# Reading a Binding Site Edit by Edit: A Minibinder for a PAS Domain

An arginine stands out on this site: it sits on a helix of the target, a PAS domain-containing protein from Rhodospirillales, among several other arginines and beside a greasy patch. The binder is an 81-residue helical minibinder.

Target sequence: MTATSGPNNDLTRIYDIVEVRVDETTEFLSAKVKHLYRWWVAANGGRIPPRRAFDILDHRPIVANLFVTDVLATGEFQFRIFGEDVNRIIGRNRTGETVKHADKGEYGHELYQYYRTVVADRVCRKCNGTLKFAIGGARRFESIDCPLTDDSGEKISTIIGVMDVVK

Starting binder sequence: MTEEERLRAQDAVFEQFQKLGAAVADPSTPPERLRELARALARAIARLGGGTEENIRELNRIADDVPEGDLVAAIRDYLNR

The two are predicted to dock like this:
């Protein structure tokens, strides 16, 4: 039994989450969140951008806050990339982990359903809420999750996001 | 290069970018380590292919030509530009 180092012991408690569908009237607290949304709106002429349109070298200032998730053919979600600030915010690097319908809790089933909504709605969604760190106080966060298509432009294959600590 | 290979090369660039960022944020990182990581990032970028030559040139300049006392600032400028 490895109770002293279990994965869920590392994860930041998140609560008081408000999630909204993003549109042109949406206000952002984080310049980094806003940066990703502005790219998403502009990258493919008002249509959902394909994953290949995102070139990481054009986004260096937000790389530490970036996370990228693959939408698998099974309908599951697999974390591909987690920036170092995202790792610090949520408590560990989840790269390679999957999120499935059968998983439990806020980082499992609830996250699975949230990602399903992003895929189904085909628009970015923004979250604001409170982080409770294991050591230290509570802080506010803002995040965005944006769908990207495969090369055909028809199927959502990726969810790309930014997460930031805000006032 | 296939789309899958291209995406894996971008993942490698992302990973090296994170390593360099973490190292530059740690004041105990030796200058030699910072130079090594700048070169590793340049090598990862080289695997992406065309359109990356300016990034490679700048990172190699930082690794080879920037004096020890200016190294942290130069890396931070690169990472945030």
């Amino acid at each position: 039994m490895t109770a002293t180092s279990g994965p869920n012991n590392d994860l930041t408690r998140i609560y008081d989450i408000v999630e909204v569908r993003v549109d042109e009237t949406t206000e952002f607290l984080s310049a980094k969140v806003k940066h990703l949304y502005r790219w998403w709106v502009a990258a493919n002429g008002g249509r959902i951008p394909p994953r290949r349109a995102f070139d990481i070298l054009d986004h260096r200032p937000i790389v530490a806050n970036l996370f990228v998730t693959d939408v698998l053919a099974t309908g599951e979600f697999q974390f591909r990339i987690f920036g170092e600030d995202v790792n610090r915010i949520i408590g560990r690097n989840r790269t390679g982990e999957t999120v499935k319908h059968a998983d439990k809790g806020e980082y499992g089933h609830e996250l699975y359903q949230y990602y399903r909504t992003v895929v189904a709605d085909r628009v970015c969604r923004k979250c604001n809420g409170t982080l409770k760190f294991a050591i230290g106080g509570a802080r506010r966060f803002e995040s965005i999750d944006c769908p990207l298509t495969d090369d055909s432009g028809e199927k959502i294959s990726t969810i790309i996001g930014v997460m930031d600590v805000v006032k | 290069m296939t789309e899958e290979e291209r995406l894996r090369a971008q993942d490698a660039v992302f990973e090296q970018f994170q390593k360099l960022g973490a190292a530059v944020a740690d004041p105990s990182t030796p200058p030699e380590r910072l130079r090594e990581l700048a070169r590793a990032l340049a090598r990862a970028i080289a695997r992406l292919g065309g359109g990356t030559e300016e990034n490679i040139r700048e990172l190699n300049r930082i690794a080879d030509d920037v004096p020890e006392g200016d190294l942290v600032a130069a890396i931070r400028d690169y990472l945030n530009r």

That arginine is the target's Arg51. Near it lie Arg52, Arg60 and Arg80, the greasy Ile56, Leu57, Val63, Leu66, Ile81 and Phe82, and the acidic Asp55, Glu84, Asp150 and Asp151. In the starting design, helix 1 of the binder does most of the work. Its Phe14 fills the greasy patch, Asp11 pairs with Arg80, Leu7 lies on Arg51, and Gln18 bonds to the backbone of Val63 and Glu84. Helix 2 adds Ile45 and Leu48 against Leu57, and helix 4 adds Tyr78 at Arg60.

Every structure and every binding outcome here is computed, not measured, and whether any of these designs really binds is unknown. Each variant is built on the running best, which changes only when a variant is predicted to beat it.

## 1. R6D, Q18Y and L79I

Problem: Relative to the running best, would R6D, Q18Y and L79I together be expected to raise or lower binding to the target?

Solution: Lower it, most likely, and by a lot; the starting design stays the running best. Arg6 sits near the target's Arg52, Gln18 bonds to the backbone of Val63 and Glu84, and Leu79 on helix 4 only grazes Arg60 and Pro61. The model finds no trustworthy placement for the variant, so its new contacts can't be read. Tyr18's extra bulk beside Gly83 is one plausible cost, but the three edits can't be separated.

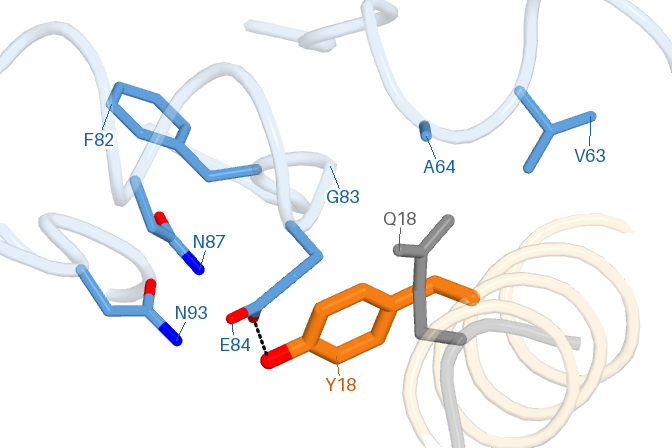
Close-up of Q18Y, with the target's Val63, Ala64, Phe82, Gly83, Glu84, Asn87 and Asn93; the old side chain is gray, the new one orange and the target blue. These views use one predicted model apiece and draw its polar contacts as dashes; some don't hold up in repeat predictions, and the text doesn't count them.

## 2. L7D and Q10E

Problem: Would you please tell me where the L7D and Q10E variant stands relative to the running best in terms of binding the target?

Solution: Far behind the reference, by prediction; the running best is unchanged. Both residues are on helix 1. Leu7 rests on Arg51, while Gln10 lightly touches Arg51, Phe54, Asp55 and Ile56. Again the model gives no reliable pose. Glu10 would bring a negative charge close to the target's Asp55, which may hurt, but Arg51 is also near, and the contacts don't settle which edit does the damage.

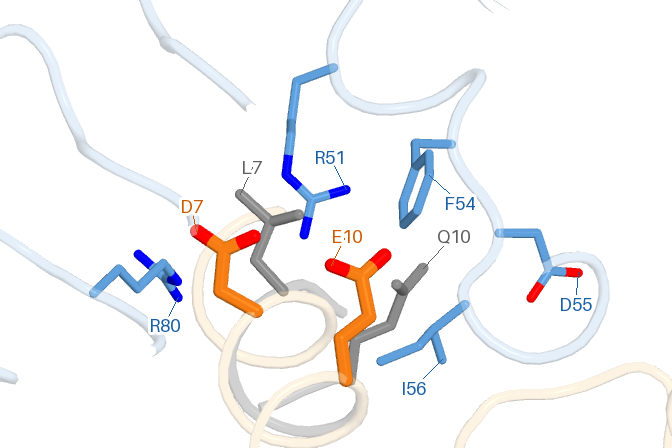
Close-up of Q10E and L7D, laid onto the earlier design's pose, with the target's Arg51, Phe54, Asp55, Ile56 and Arg80.

## 3. N55H

Problem: Gain, loss or no change from N55H?

Solution: A predicted gain, and N55H joins the running best. Residue 55 is on helix 3, where Asn55 only skims the target's Leu57 and Arg60. His55 settles firmly against both. The likely reason is that histidine's aromatic ring offers a broader face to a greasy leucine and an arginine side chain than the small, polar asparagine does. As the only edit, it earns the credit.

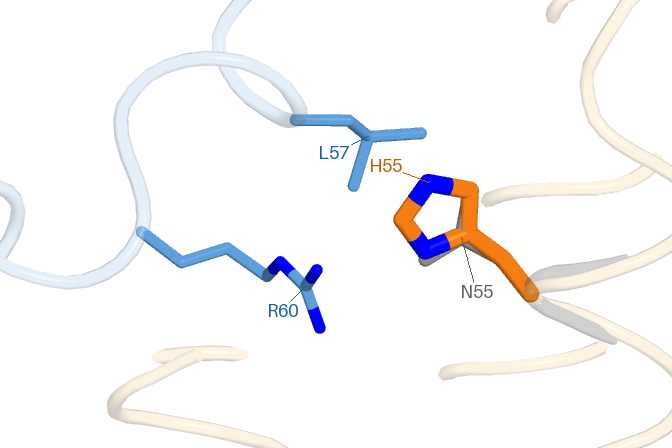
Close-up of N55H, with the target's Leu57 and Arg60.

## 4. R6V, R8L and L79W

Problem: Relative to the running best, would R6V, R8L and L79W be expected to raise or lower binding to the target?

Solution: Neither; it would likely leave binding about the same, and the running best stands. Arg6 gives up its packing on Arg52 and its bond to that residue's backbone, but also its like charge near Arg51. Leu8 touches Arg80 as lightly as Arg8 does. Trp79 gains a side-chain hydrogen bond to the backbone of Arg60, and the binder's Phe17 now reaches Leu57. These gains and losses may simply offset one another.

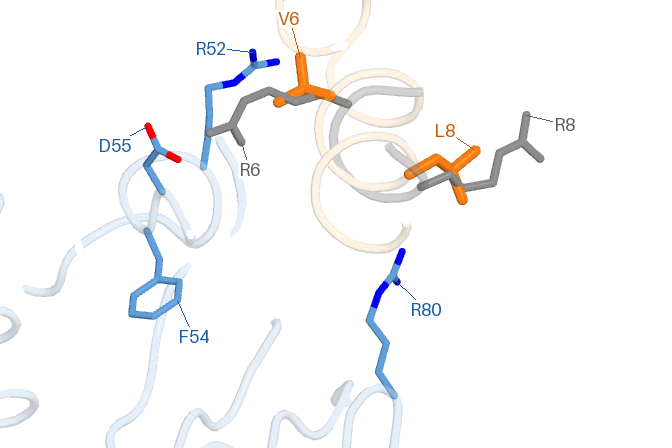
Close-up of R6V and R8L, with the target's Arg52, Phe54, Asp55 and Arg80.

## 5. E3Q

Problem: Would you please tell me where the E3Q variant stands relative to the running best in terms of binding the target?

Solution: About level with the reference, by prediction, so E3Q is not carried forward. Glu3, near the start of helix 1, holds its negative charge close to the target's Asp151. Neutral Gln3 removes that repulsion, packs on Asp151 and hydrogen-bonds to it. Meanwhile the binder's Arg6 lets go of Arg52. That loss probably cancels the local improvement.

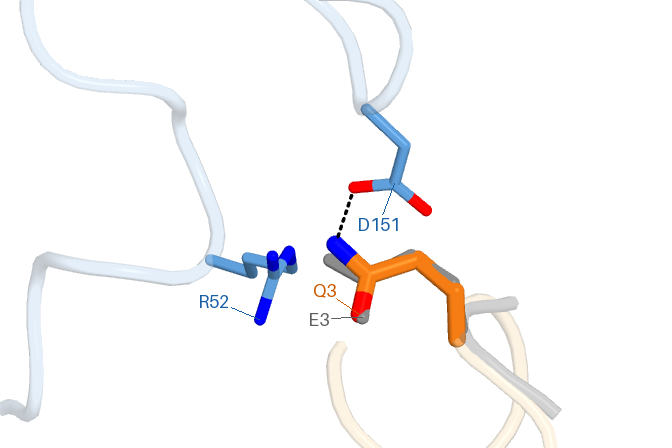
Close-up of E3Q, with the target's Arg52 and Asp151.

## 6. L7N, Q18N and V24A

Problem: Gain, loss or no change from L7N, Q18N and V24A?

Solution: A predicted gain; all three edits enter the running best. Asn18 bonds through its side chain to the backbone of Phe82 and Glu84 and packs on Gly83 and Glu84, where Gln18 now only packs on Gly83. Asn7 keeps Arg51 but drops Arg80. Residue 24 has no steady contact before or after. Elsewhere Glu3 gains Asp150 and the backbone of Asp151, and Glu4 pairs with Arg80. The shorter amide at 18 probably suits the tight stretch around Gly83, though no variant isolates it.

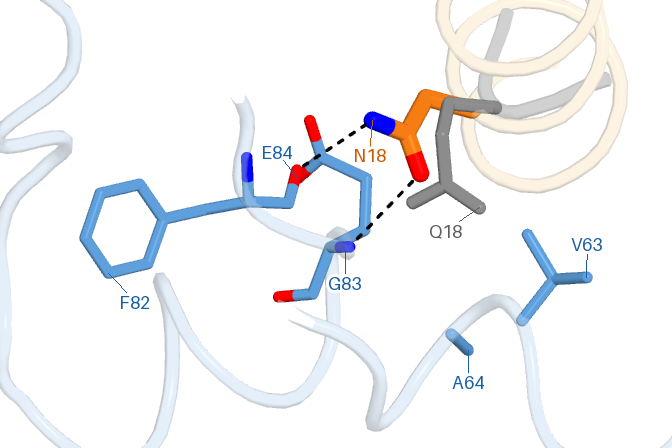
Close-up of Q18N, with the target's Val63, Ala64, Phe82, Gly83 and Glu84.

## 7. D11V, E15K and F17Y

Problem: Relative to the running best, would D11V, E15K and F17Y be expected to raise or lower binding to the target?

Solution: Lower it, most likely; the running best stays. Asp11 loses its salt bridges to Arg51 and Arg80, and Val11 packs on Ile81 instead. Residue 15 goes from a light touch on Ile81 to nothing steady. Tyr17 keeps Arg60 and Val63 and adds Ile56 and Leu57, yet its polar hydroxyl may sit poorly among greasy neighbors. The new contacts of Glu3 and Glu4 vanish too, so the blame stays shared.

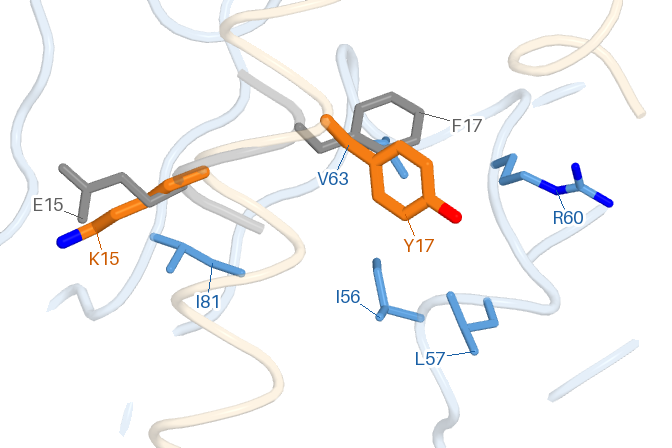
Close-up of F17Y and E15K, with the target's Ile56, Leu57, Arg60, Val63 and Ile81.

## 8. N7Q, N18Q and Y78W

Problem: Would you please tell me where the N7Q, N18Q and Y78W variant stands relative to the running best in terms of binding the target?

Solution: Behind the reference, by prediction, and nothing is carried forward. Gln18 still packs on Gly83 and Glu84 but loses the hydrogen bonds that Asn18 makes to the backbone of Phe82 and Glu84, a likely part of the cost. Gln7 moves from Arg51 to Arg80, gaining a hydrogen bond there. Trp78 keeps all of Tyr78's contacts with Arg60, including the bond from the binder's own backbone. Glu3 also loses its hold on Asp150 and Asp151.

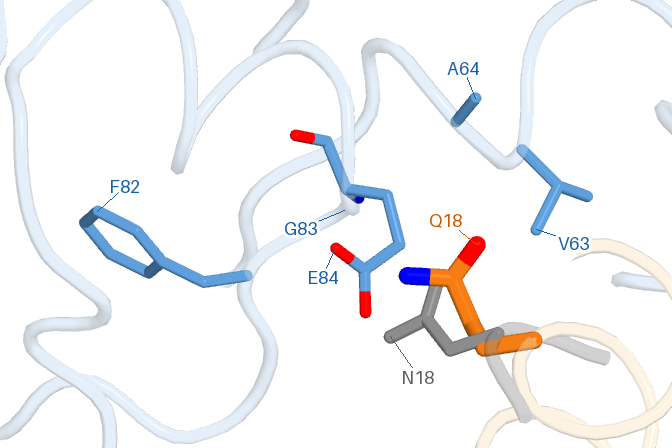
Close-up of N18Q, with the target's Val63, Ala64, Phe82, Gly83 and Glu84.

## 9. N7Q and I45V

Problem: Gain, loss or no change from N7Q and I45V?

Solution: A predicted loss; the running best is kept. At the edited positions little looks wrong: Gln7 still packs on Arg51 and even gains a hydrogen bond to it, and Val45, on helix 2, stays against Leu57 as Ile45 does. What disappears is nearby on helix 1, where Glu3 lets go of Asp150 and Asp151 and Glu4 loses its salt bridge with Arg80. Those losses may explain the result, but the pair leaves open which edit is responsible.

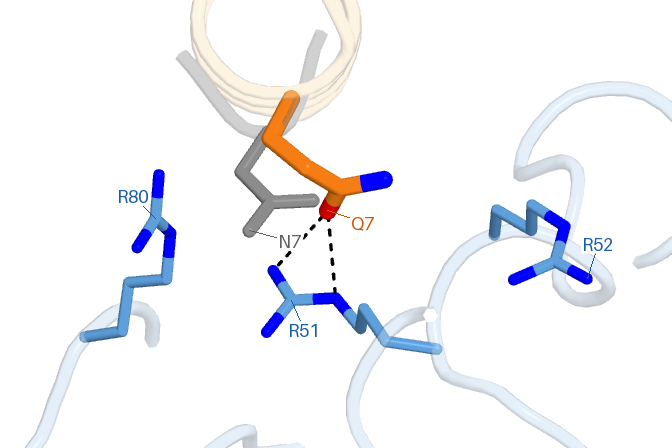
Close-up of N7Q, with the target's Arg51, Arg52 and Arg80.

## 10. F14Y, N18R and L79W

Problem: Relative to the running best, would F14Y, N18R and L79W be expected to raise or lower binding to the target?

Solution: Lower it, most likely, and by a lot; the running best is unchanged. Phe14 fills the greasy patch, and Tyr14 keeps Ile56, Leu66 and Ile81 but loses Val63, Phe82 and Gly83. Arg18 trades its backbone bonds for a salt bridge with Glu84. Trp79 still makes only light contact. A polar hydroxyl in a greasy pocket is a plausible cost, but the edits came together.

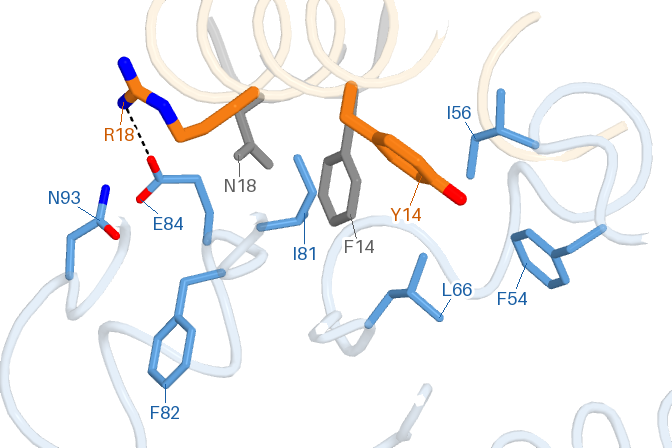
Close-up of F14Y and N18R, with the target's Phe54, Ile56, Leu66, Ile81, Phe82, Glu84 and Asn93.

## 11. F17L and D70E

Problem: Would you please tell me where the F17L and D70E variant stands relative to the running best in terms of binding the target?

Solution: Ahead of the reference, by prediction, so both edits are carried forward. Leu17 keeps Phe17's contacts with Arg60 and Val63 and adds Ile56. Residue 70, on helix 4, touches nothing steadily either way. Nearby, Val13 gains Leu57 and Gln10 bonds to Asp55, while His55 loses Arg60. A smaller, fully greasy side chain probably fits better at 17, though D70E is not ruled out as a contributor.

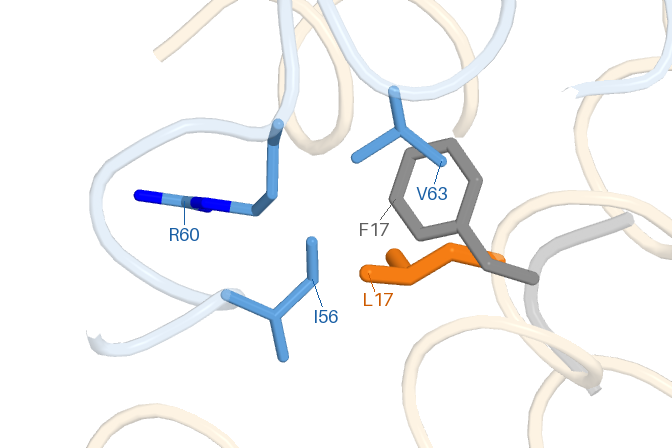
Close-up of F17L, with the target's Ile56, Arg60 and Val63.

## 12. L79V

Problem: Gain, loss or no change from L79V?

Solution: Essentially no change is predicted, and the running best stays. Leu79 only brushes Arg60 and Pro61, and Val79 does the same. Leu17 loses its contact with Ile56, with no visible penalty in the prediction. Swapping one greasy side chain for a slightly smaller one probably matters little where contact is this light.

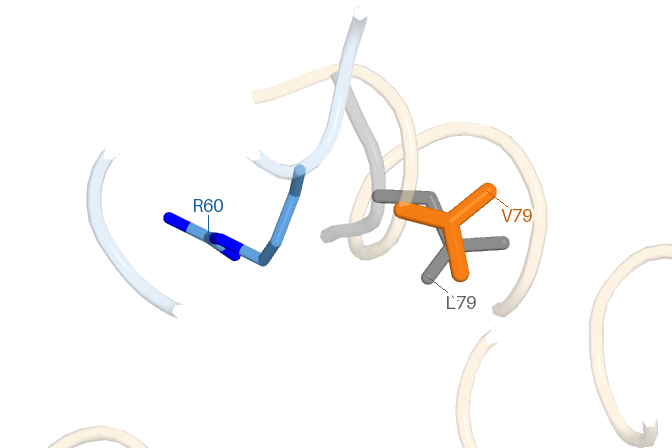
Close-up of L79V, with the target's Arg60.

## 13. N7Q, D11Q and N18K

Problem: Relative to the running best, would N7Q, D11Q and N18K be expected to raise or lower binding to the target?

Solution: Lower it, most likely, and by a lot; none of the edits is kept. Gln7 merely grazes Arg51. Gln11 has no charge to pair with Arg51 and Arg80. Lys18 keeps a bond to the backbone of Phe82 but loses Glu84 and Gly83. Glu3 and Arg6 also lose their contacts with the Asp150 and Asp151 loop, while His55 gains a bond to Arg60. The combined loosening along helix 1 probably explains the drop, but not which edit matters most.

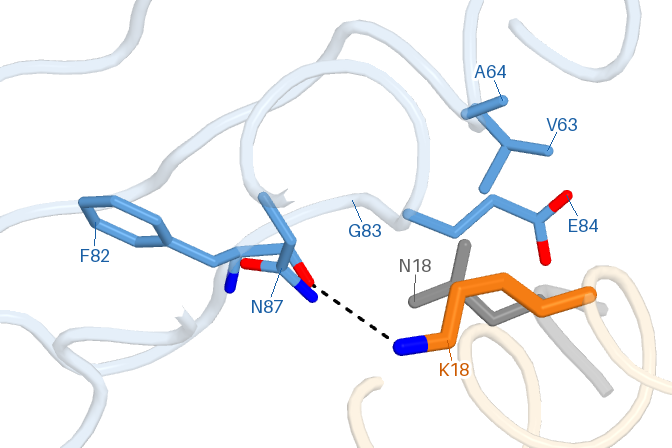
Close-up of N18K, with the target's Val63, Ala64, Phe82, Gly83, Glu84 and Asn87.

## 14. I45V

Problem: Would you please tell me where the I45V variant stands relative to the running best in terms of binding the target?

Solution: About level with the reference, by prediction; the running best is unchanged. Val45 packs on Leu57 just as Ile45 does. Both are greasy and similar in shape, so the swap likely costs little. This also makes N7Q the likelier source of the loss in variant 9, although the running best has changed since then.

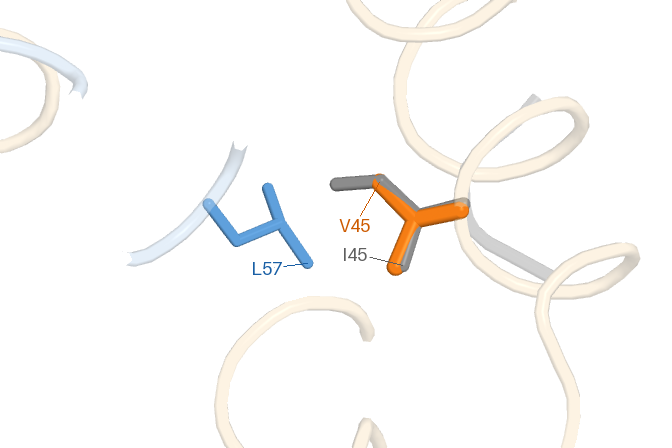
Close-up of I45V, with the target's Leu57.

## 15. D11L

Problem: Gain, loss or no change from D11L?

Solution: Roughly no change is predicted, so Asp11 remains in the running best. Leu11 gives up the salt bridges to Arg51 and Arg80 but still packs on Arg80 and adds Val68 and Ile81; Phe14 reaches Val68 as well. Greasy contact probably makes up for the lost charge pairing. On its own, then, that pairing looks replaceable.

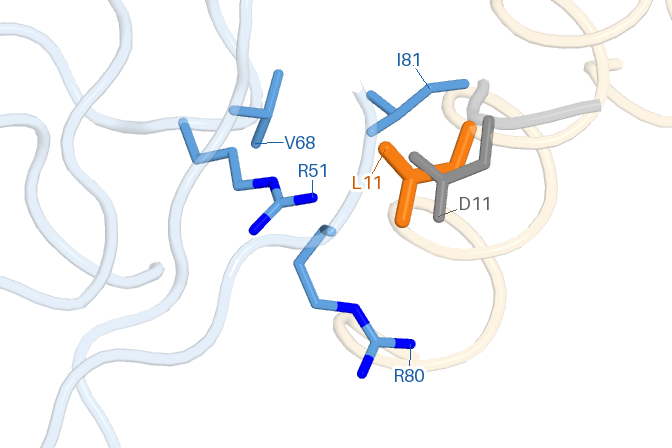
Close-up of D11L, with the target's Arg51, Val68, Arg80 and Ile81.

## 16. V13F

Problem: Relative to the running best, would V13F be expected to raise or lower binding to the target?

Solution: Lower it, most likely, and by a lot; Val13 stays. Phe13 touches the same two residues as Val13, Ile56 and Leu57. Around it, however, Phe14 and Leu17 both lose Ile56, and Gln10 shifts its bond from Asp55 to the backbone of Phe54. The larger ring probably crowds its neighbors out of place. With a single edit, the predicted loss belongs to V13F.

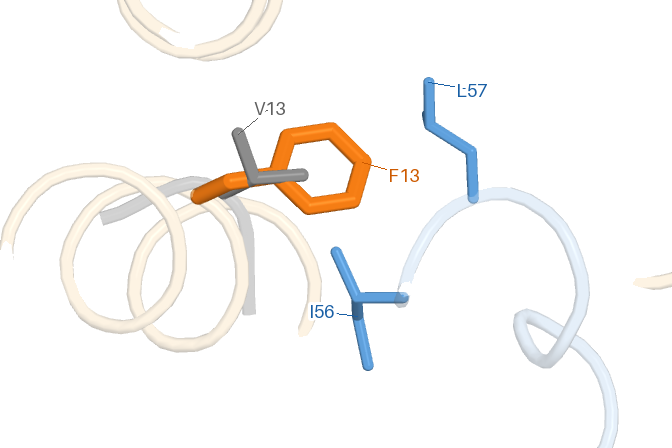
Close-up of V13F, with the target's Ile56 and Leu57.

## 17. N7D

Problem: Would you please tell me where the N7D variant stands relative to the running best in terms of binding the target?

Solution: About level with the reference, by prediction, so Asn7 is kept. Asp7 still packs on Arg51 and adds a salt bridge to it, as opposite charges allow. On contacts alone one might expect a gain, and nothing in them explains why none is predicted.

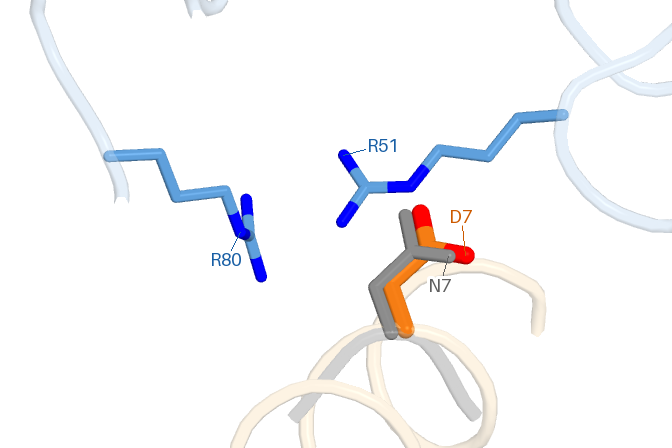
Close-up of N7D, with the target's Arg51 and Arg80.

## The best design and what this target wants

The overall best is the variant with F17L and D70E, which also carries N55H, L7N, Q18N and V24A. It is predicted to bind far better than the starting design, with a confidently modelled interface.

Final binder sequence: MTEEERNRAQDAVFEQLNKLGAAAADPSTPPERLRELARALARAIARLGGGTEEHIRELNRIADDVPEGELVAAIRDYLNR

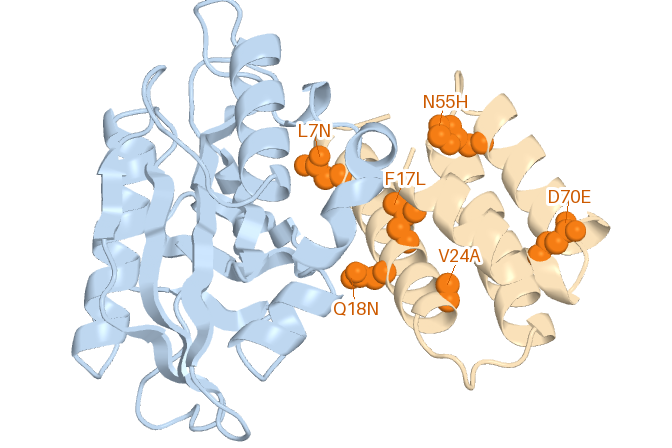
The whole final complex, with the target pale blue, the binder pale orange, and the side chains that differ from the start as orange spheres.

The predictions favor a binder whose first helix carries the interface. Its greasy core is Val13, Phe14 and Leu17, set against the target's Ile56, Leu57, Val63 and Ile81. Position 13 wants a small greasy side chain; phenylalanine there is clearly disfavored. Position 14 appears to want phenylalanine and position 17 leucine, with tyrosine doubtful at both, since it was tried only alongside other edits.

Position 18 favors asparagine, which bonds to the backbone of Phe82 and Glu84. Tyrosine, glutamine, arginine and lysine all appear in losing combinations, so longer or bulkier side chains are best avoided, with the caution that none was tested alone. At position 7, facing Arg51, asparagine and aspartate look equivalent, while glutamine loses in every combination tried. Position 11 tolerates either an acid that pairs with Arg51 and Arg80 or a leucine that packs on Arg80 and Ile81.

Away from helix 1, a histidine at 55 resting on Leu57 is the clearest single improvement. Position 45 needs only a greasy side chain, valine or isoleucine. Position 79 touches the target lightly, and valine serves as well as leucine.